Side-chain edits in a minibinder against a Flavobacteriales UspA domain

The binder covered a surface of the UspA domain-containing protein from Flavobacteriales where a strand runs through a short loop into a leucine-rich helix, with another helix alongside. The starting design was an 87-residue minibinder.

Target sequence: MAKILFPTDFSETANNAFLYALNLAKVLKTGIKLVSVQSNLKNYLDVTEANFENYINQLKNIAQENNLEHVKIDSSLVVGDLLLMLLDIINKEDIQYVVMGTNGQTSLGKKFFGSNTVNVINNSPVPVLVVPNKVKFKEERNFAYATLFNQKETKALTQMAQITKRYDKLLNIVHVDDKSITPEMLSVKKEWESDYPEALITIEPNKDVEGGLINYCAKNNIDVLGVVHRELSSFERLFTINHSQRLLSSANVALLVFQESK

Starting binder sequence: MKTKLYHLQKGDKKFAILELDDGDKGKKYFLINPYESNLSLYKNYKDLVIERAKEYGDEYESVEEAIEEVEELLGEKYDVTEIDLNN

Backbone model:
């Protein structure tokens, strides 16, 4: 059975991300692999079996309250390095997506991405949905995919289109144009107009690419923004501490990070 | 650099200790868990495992010290199996 991997630290922020995982599992007809990874043996021993069971029961109550109790939850409490344990689970089980919340923020709000989130995004072979703690789950959600009109995005766009189709929602495709569009990019755009006739493809003029994405998401009520990880290297600002935090906090979006085809 | 993996097992409880032998600098031992993942992880992500162990692992002066800490915390003796990760 295909599963969504959901790492949790028992926090209220994780509970909000769990709603996103449940909803995605419903739409994709998957189960959830819920895992708590304790970083050392002392912490692992401090978590009692009763406390873990109580937490799992709280999550099952959340599922029931949202009419999602049919989503199968497989849970485990383990000790080890978070990144290595998640990679092991992805290698051994049929994991389609990882869903995780951001760790908290300082009182100054300077970092949304803890090192764990960055490490998972950089190393995960499957897409990662990152849910900021300020983004409240809504049943009615709108989707966009940010593109550089590159053929290497084809797998990511196919996955994003499948998601929006399952949600019965418009596939919004956005490119922020800082006056760098090439004929090759226009050729890709034309191909995708043919391949995705129900998609709305928008070119947003802006010299500030991140600012353009924030404005587009706000104007179009976008709740989930898809991007390709390699294009994030080309948009090096999206994963810098300041720019990723600005996008996630200012636009109130969850970020869905796809891997490109090799 | 040479590496070995020590697997500790007692029933369903499994742990691992990574030995790094850096020649001049001697041997270092890192407690890394869990046992079941470690062989597959080393085959697929060896450099990443070493990096994570150096950055986040619990360091010891000997494998015996690392084993003693696990056994003392858990109150049990463990069966130890050594796996040489070098070719």
């Amino acid at each position: 059975m295909a599963k969504i991997l959901f790492p949790t630290d028992f926090s209220e922020t994780a509970n909000n991300a769990f709603l996103y995982a449940l909803n995605l599992a419903k739409v994709l007809k998957t189960g959830i692999k819920l895992v708590s990874v304790q970083s050392n043996l002392k912490n692992y021993l401090d978590v009692t079996e009763a406390n873990f069971e109580n937490y799992i029961n709280q999550l099952k109550n959340i599922a029931q309250e949202n009419n999602l109790e049919h989503v199968k939850i497989d849970s485990s409490l383990v000790v080890g390095d978070l990144l290595l344990m998640l990679l092991d689970i992805i290698n051994k089980e049929d994991i389609q997506y990882v869903v995780m919340g951001t760790n908290g923020q300082t009182s100054l709000g300077k970092k949304f991405f803890g090192s764990n989130t960055v490490n998972v995004i950089n190393n995960s072979p499957v897409p990662v949905l990152v849910v900021p703690n300020k983004v409240k789950f809504k049943e009615e959600r709108n989707f966009a995919y940010a593109t550089l009109f590159n053929q290497k995005e084809t797998k990511a766009l196919t996955q994003m289109a499948q998601i929006t189709k399952r949600y019965d929602k418009l596939l919004n495709i956005v490119h922020v144009d800082d006056k760098s569009i090439t004929p090759e990019m226009l050729s890709v755009k034309k191909e995708w107009e043919s391949d995705y006739p129900e998609a709305l493809i928008t070119i947003e003029p802006n010299k500030d690419v991140e600012g353009g994405l924030i404005n587009y998401c706000a104007k179009n009520n976008i709740d989930v923004l898809g991007v390709v990880h390699r294009e994030l290297s080309s948009f090096e600002r999206l994963f810098t501490i300041n720019h990723s935090q600005r996008l996630l906090s200012s636009a109130n979006v969850a970020l869905l990070v796809f891997q490109e085809s090799k | 650099m040479k590496t070995k993996l020590y697997h500790l097992q007692k029933g369903d409880k499994k742990f691992a200790i990574l030995e790094l032998d850096d020649g001049d600098k001697g041997k270092k031992y890192f407690l890394i868990n869990p046992y079941e993942s470690n062989l597959s992880l080393y085959k697929n992500y060896k450099d990443l495992v070493i990096e994570r162990a150096k950055e986040y692992g619990d360091e010891y002066e000997s494998v015996e010290e690392a084993i003693e800490e696990v056994e003392e915390l858990l109150g049990e003796k463990y069966d130890v199996t050594e796996i040489d990760l070098n070719n």

All structures and binding changes described here were computational predictions rather than observations. Each mutant was made from, and compared with, the best design so far, called the baseline. Edited residues always belong to the binder.

The first mutant changed Leu41 to Met, Tyr45 to Asn and Arg52 to Ala in the binder's first helix. Leu41 had rested on target Leu84 and Tyr45 on Leu87, while Arg52 lay against target Leu83 and Leu84 and formed a salt bridge with Asp81. By prediction, these edits left the binder holding the target far less tightly. No reliable complex emerged, perhaps because nonpolar cover and a charge pair were removed together.

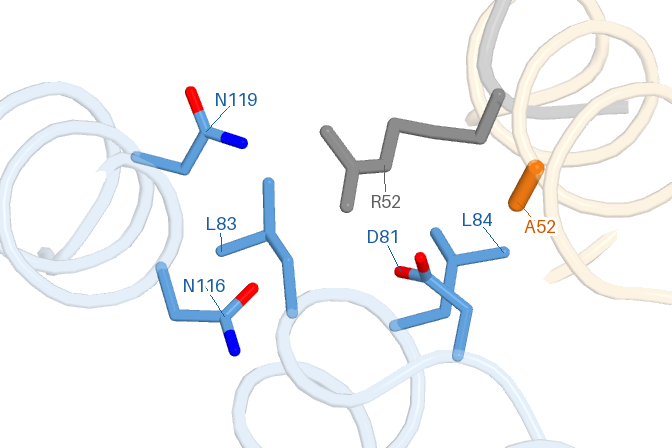
Arg52 to Ala near target Asp81, Leu83 and Leu84, with the old side chain gray, the new one orange and target residues blue. Throughout, dashed lines are the polar contacts of just the one model drawn; the text goes by what most predictions agree on, which may be fewer bonds.

The next mutant changed Leu41 to Tyr, Tyr45 to Asp and Tyr56 to Arg. The first two had touched target Leu84 and Leu87, while Tyr56 only grazed Asp81 and Ser115. Under these edits, predicted binding was far worse. The binder's placement became uncertain; a carboxylate beside a target leucine was one plausible cost.

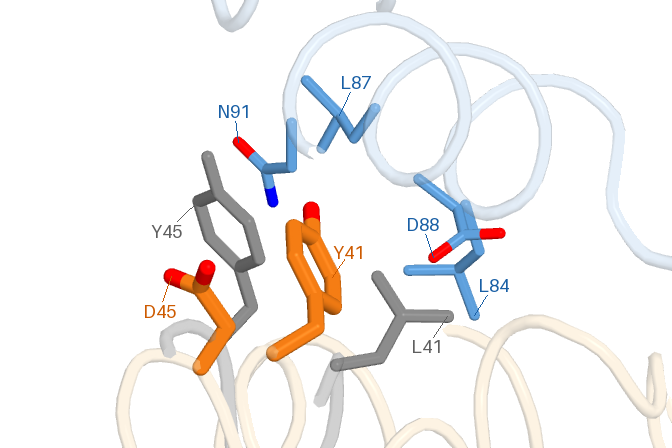
Leu41 to Tyr and Tyr45 to Asp, overlaid on the earlier pose, near target Leu84 and Leu87.

Asn33 to Arg, Leu41 to Lys and Tyr45 to Gln replaced residues touching target Val79, Leu84 and Leu87, respectively. The models suggested that this mutant might well bind far less tightly than the baseline. It found no dependable position, possibly because charged and polar groups now faced nonpolar ones.

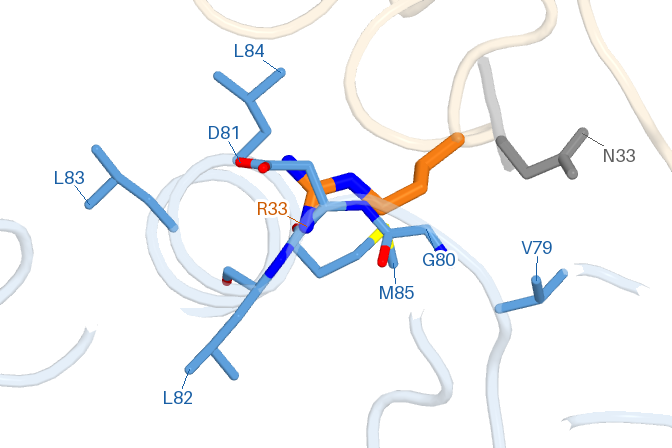
Asn33 to Arg, overlaid on the earlier pose, near target Val79, Gly80 and Asp81.

Another mutant combined Glu36 to Gln, Leu41 to Tyr and Leu73 to Met. Glu36 had brushed target Lys92, Leu41 had met Leu84, and Leu73, in the second helix, had touched the target's own Leu41. The predicted advantage lay heavily with the baseline. The complex was too uncertain to explain the loss from such moderate changes.

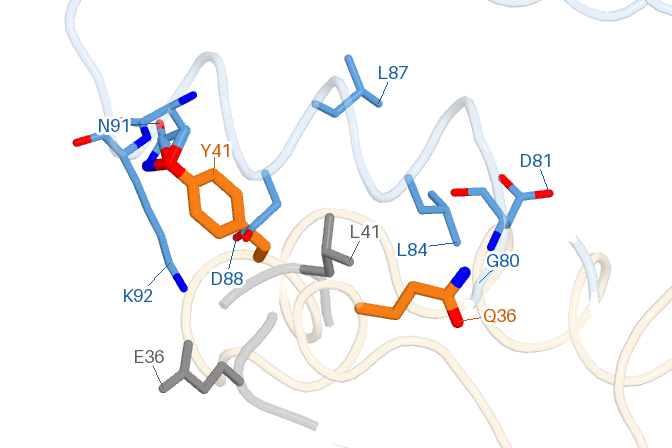
Leu41 to Tyr and Glu36 to Gln near target Leu84, Asp88 and Lys92.

Asn33 to Ile and Pro34 to Asp altered loop residues lying on target Val79 and Met85, and were joined by Tyr45 to Asn, opposite target Leu87. These edits probably left the binder attached less tightly, according to the models. No trustworthy arrangement resulted. Losing proline may have loosened the loop, though its effect was not isolated.

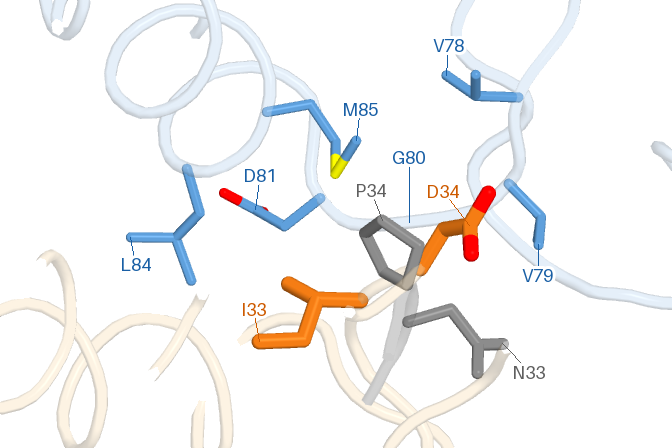
Asn33 to Ile and Pro34 to Asp near target Val79 and Met85.

Arg52 to Glu was tried alone, at the residue that paired with target Asp81 and leaned on Leu83 and Leu84. Under this edit, computed binding was far worse. The binder could not be placed reliably, most likely because the salt bridge was lost and two negative charges would have faced each other.

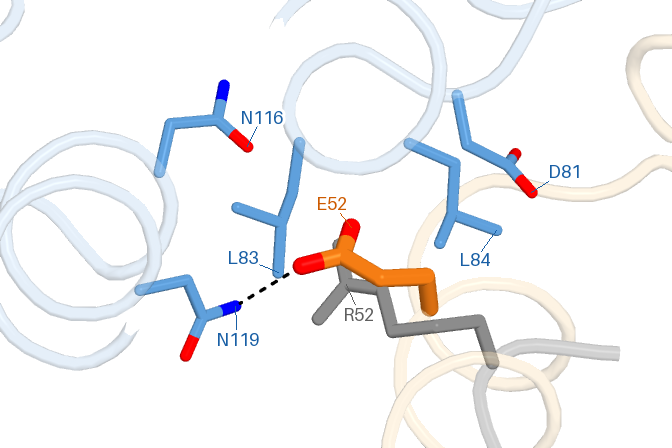
Arg52 to Glu near target Asp81, Leu83 and Leu84.

Leu41 to Phe enlarged a side chain resting on target Leu84. Taken alone, this mutant was predicted to bind about as tightly as the baseline. The ring also reached target Leu87 and Asp88, but the wider contact brought no clear gain, and the edit was not kept.

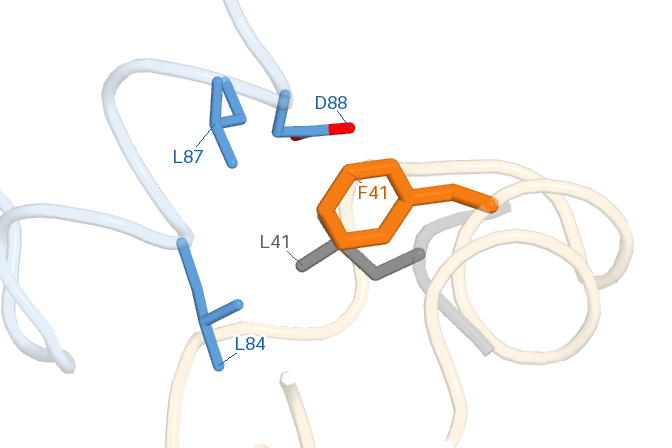
Leu41 to Phe near target Leu84, Leu87 and Asp88.

Phe15 to Tyr, Glu36 to Asp and Val70 to Thr came together. Phe15, on a strand, had touched target Leu41 and Val79, Val70 had touched target Leu41, and Glu36 had skimmed Lys92. The predicted comparison was roughly a tie, so the baseline stayed. Tyr15 kept only Val79, Thr70 hardly reached target Leu41, and Asp36 approached the like-charged Asp88. A new contact between binder Phe30 and target Asp81 may have offset these costs.

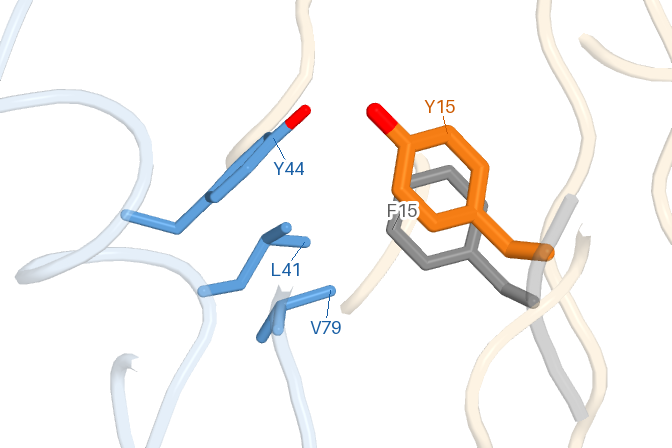
Phe15 to Tyr near target Leu41, Tyr44 and Val79.

Asn33 to Gln lengthened the loop residue lying on target Val79 by one methylene. The edit was predicted to make the binder hold more tightly, and this mutant became the baseline. Gln33 kept that contact and added a hydrogen bond between its backbone and that of Val79. Binder Leu31 now met Val79 too, and Phe30 met target Asp81 and Leu84, suggesting that the loop and adjoining strand had settled closer to the target.

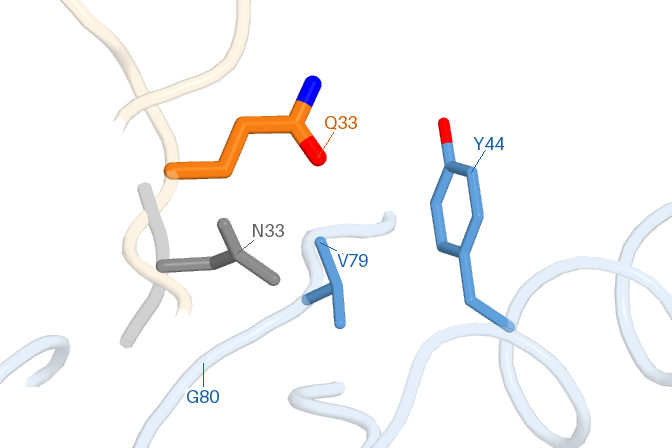
Asn33 to Gln near target Tyr44, Val79 and Gly80.

The following mutant returned Gln33 to Asn and changed Arg52 to Leu and Leu73 to Tyr. These residues had held, respectively, target Val79, the patch around Asp81, and target Leu41 and Lys42. Under the three edits, modelled binding was far worse. No credible complex remained. Leucine could not pair with Asp81, a likely contributor.

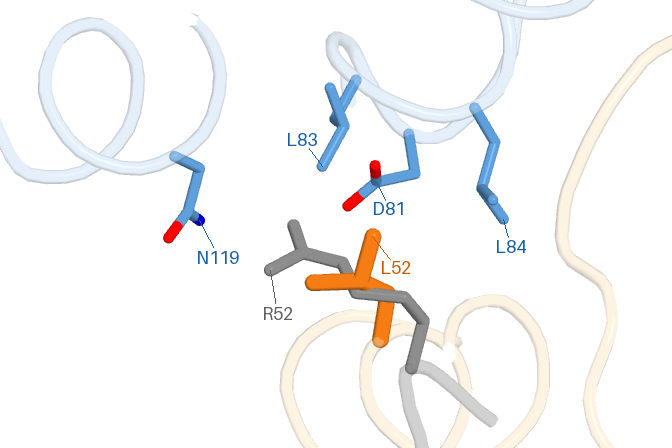
Arg52 to Leu near target Asp81, Leu83 and Leu84.

Leu41 to Phe was then tried alongside Gln33, where the leucine touched target Leu84 and Asp88. On the predictions, this mutant might well bind less tightly than the baseline. The ring kept both neighbours and added target Leu87, so its contacts did not explain the decline.

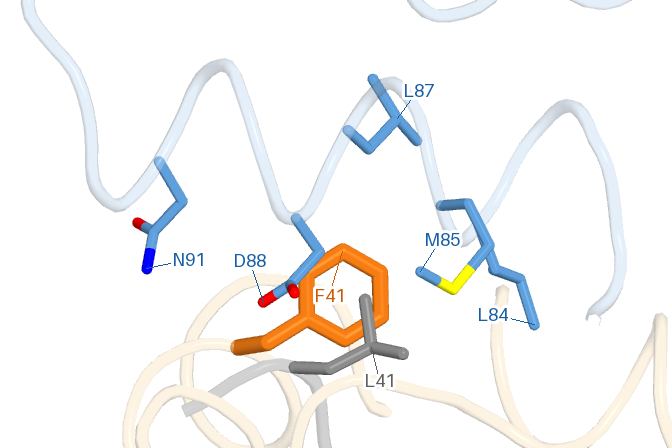
Leu41 to Phe near target Leu84, Met85, Leu87 and Asp88.

Phe15 to Val, Arg52 to Lys and Leu73 to Tyr changed the salt-bridge partner of target Asp81 and two residues touching target Leu41. The baseline held a large predicted advantage. The binding geometry was unresolved. Lysine kept the charge but lacked arginine's reach and broad hydrogen-bonding group, although either accompanying edit could have been responsible.

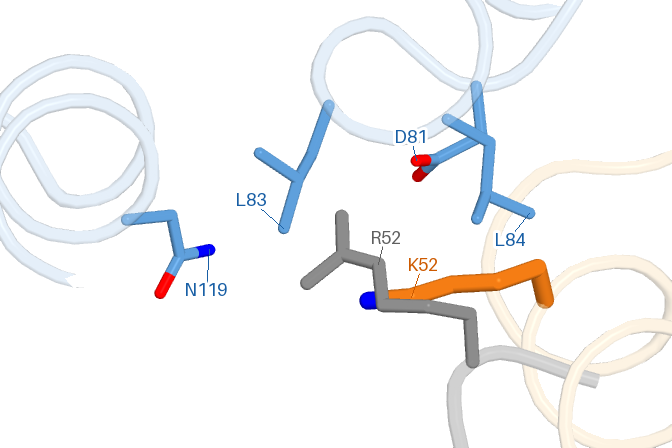
Arg52 to Lys near target Asp81, Leu83 and Leu84.

Leu31 to Ile, Ile32 to Leu and Leu48 to Pro were combined. On the strand, Leu31 had touched target Val79 and Ile32 had grazed Val79 and Met85; Leu48 had covered target Leu83 and Leu84. The computed result was a much weaker hold on the target. No convincing placement was found. Proline, lacking a backbone amide hydrogen, may have disrupted the first helix.

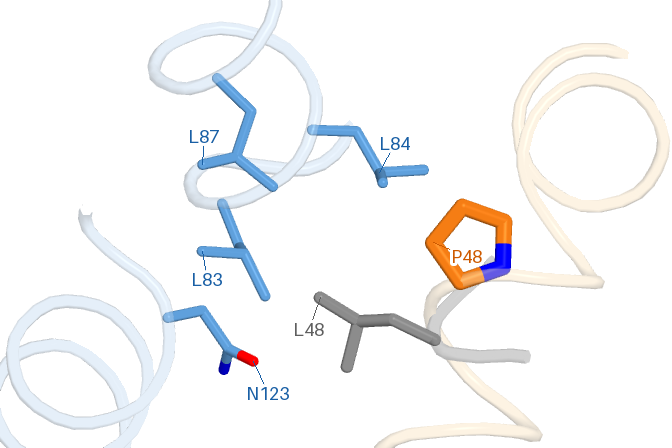
Leu48 to Pro near target Leu83, Leu84 and Leu87.

Lys14 to Ser, Glu36 to Lys and Leu41 to Phe formed another mutant. Lys14 had made no lasting target contact, Glu36 had just reached target Lys92, and Leu41 had touched Leu84 and Asp88. Under these edits, predicted binding was far better, and all three passed into the baseline. Ser14 stayed clear of the target, Lys36 lay along target Lys92 and formed a salt bridge with Glu93, and Phe41 extended to Leu87 and Asn91. Binder Tyr35 gained a contact with target Lys33, while Tyr45 left Leu87, Phe15 left target Leu41, and Ser37 lost its hydrogen bond to Asp88. The new charge pair may have positioned the ring more favorably, but this mutant could not apportion the credit.

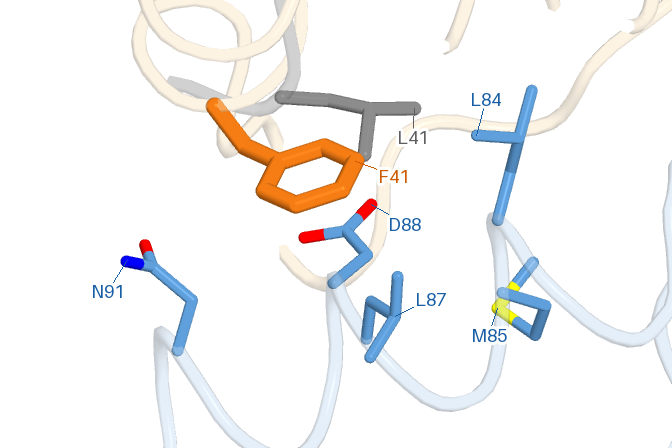
Leu41 to Phe near target Leu84, Leu87, Asp88 and Asn91.

Tyr35 to Glu replaced a loop residue nestled among target Lys33, Asp88, Ile89, Lys92 and Glu93, with hydrogen bonds to Lys33 and Glu93. Taken alone, the mutant was expected to bind far less tightly than the baseline. Glu35 retained only a backbone hydrogen bond to Asp88 and contact with Ile89, and the Lys36 salt bridge disappeared. Glutamate probably filled the site poorly and was repelled by its acidic residues.

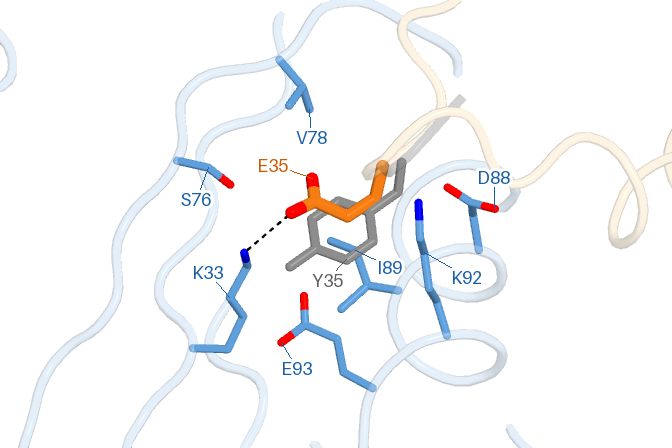
Tyr35 to Glu near target Lys33, Asp88, Ile89, Lys92 and Glu93.

Phe41 to Leu removed the ring spanning target Leu84, Leu87, Asp88 and Asn91. The prediction favored the baseline by a wide margin. Leucine reached only Leu84 and Asp88, and although binder Tyr45 regained Leu87, Tyr35 no longer packed against Asp88 and Lys92. The ring thus appeared to support the neighbouring loop, mattering greatly with Ser14 and Lys36 present though it had not helped without them.

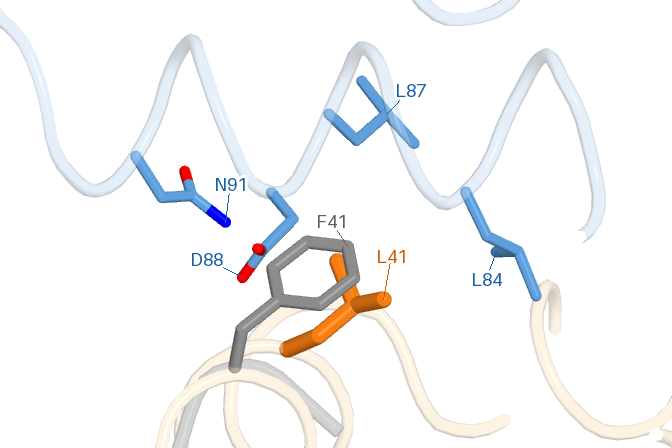
Phe41 to Leu near target Leu84, Leu87, Asp88 and Asn91.

The best design overall carried Lys14 to Ser, Asn33 to Gln, Glu36 to Lys and Leu41 to Phe. Its interface was modelled with confidence, and it was predicted to bind far better than the starting design.

Final binder sequence: MKTKLYHLQKGDKSFAILELDDGDKGKKYFLIQPYKSNLSFYKNYKDLVIERAKEYGDEYESVEEAIEEVEELLGEKYDVTEIDLNN

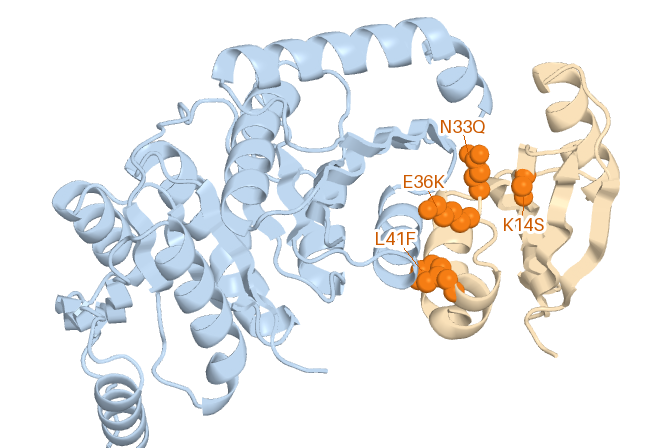
The final complex, with the target pale blue, the binder pale orange and side chains differing from the start as orange spheres.

The predictions favored nonpolar cover over target Leu83, Leu84 and Leu87, supplied by binder Phe41, Tyr42, Leu48 and Val49, beside an arginine at binder position 52 paired with target Asp81. They favored glutamine at binder position 33 against target Val79, tyrosine at 35 between target Lys33 and Glu93, and, as part of a combination, lysine at 36 facing Glu93. Phenylalanine at 41 was preferred only in that combination. Binder Leu31, Val70, Leu73 and Leu74 covered target Leu41, a contribution never tested alone. The clearest things to avoid were glutamate at binder positions 35 and 52; polar replacements for Tyr45 and proline in the first helix were also disfavored, though only in company with other edits.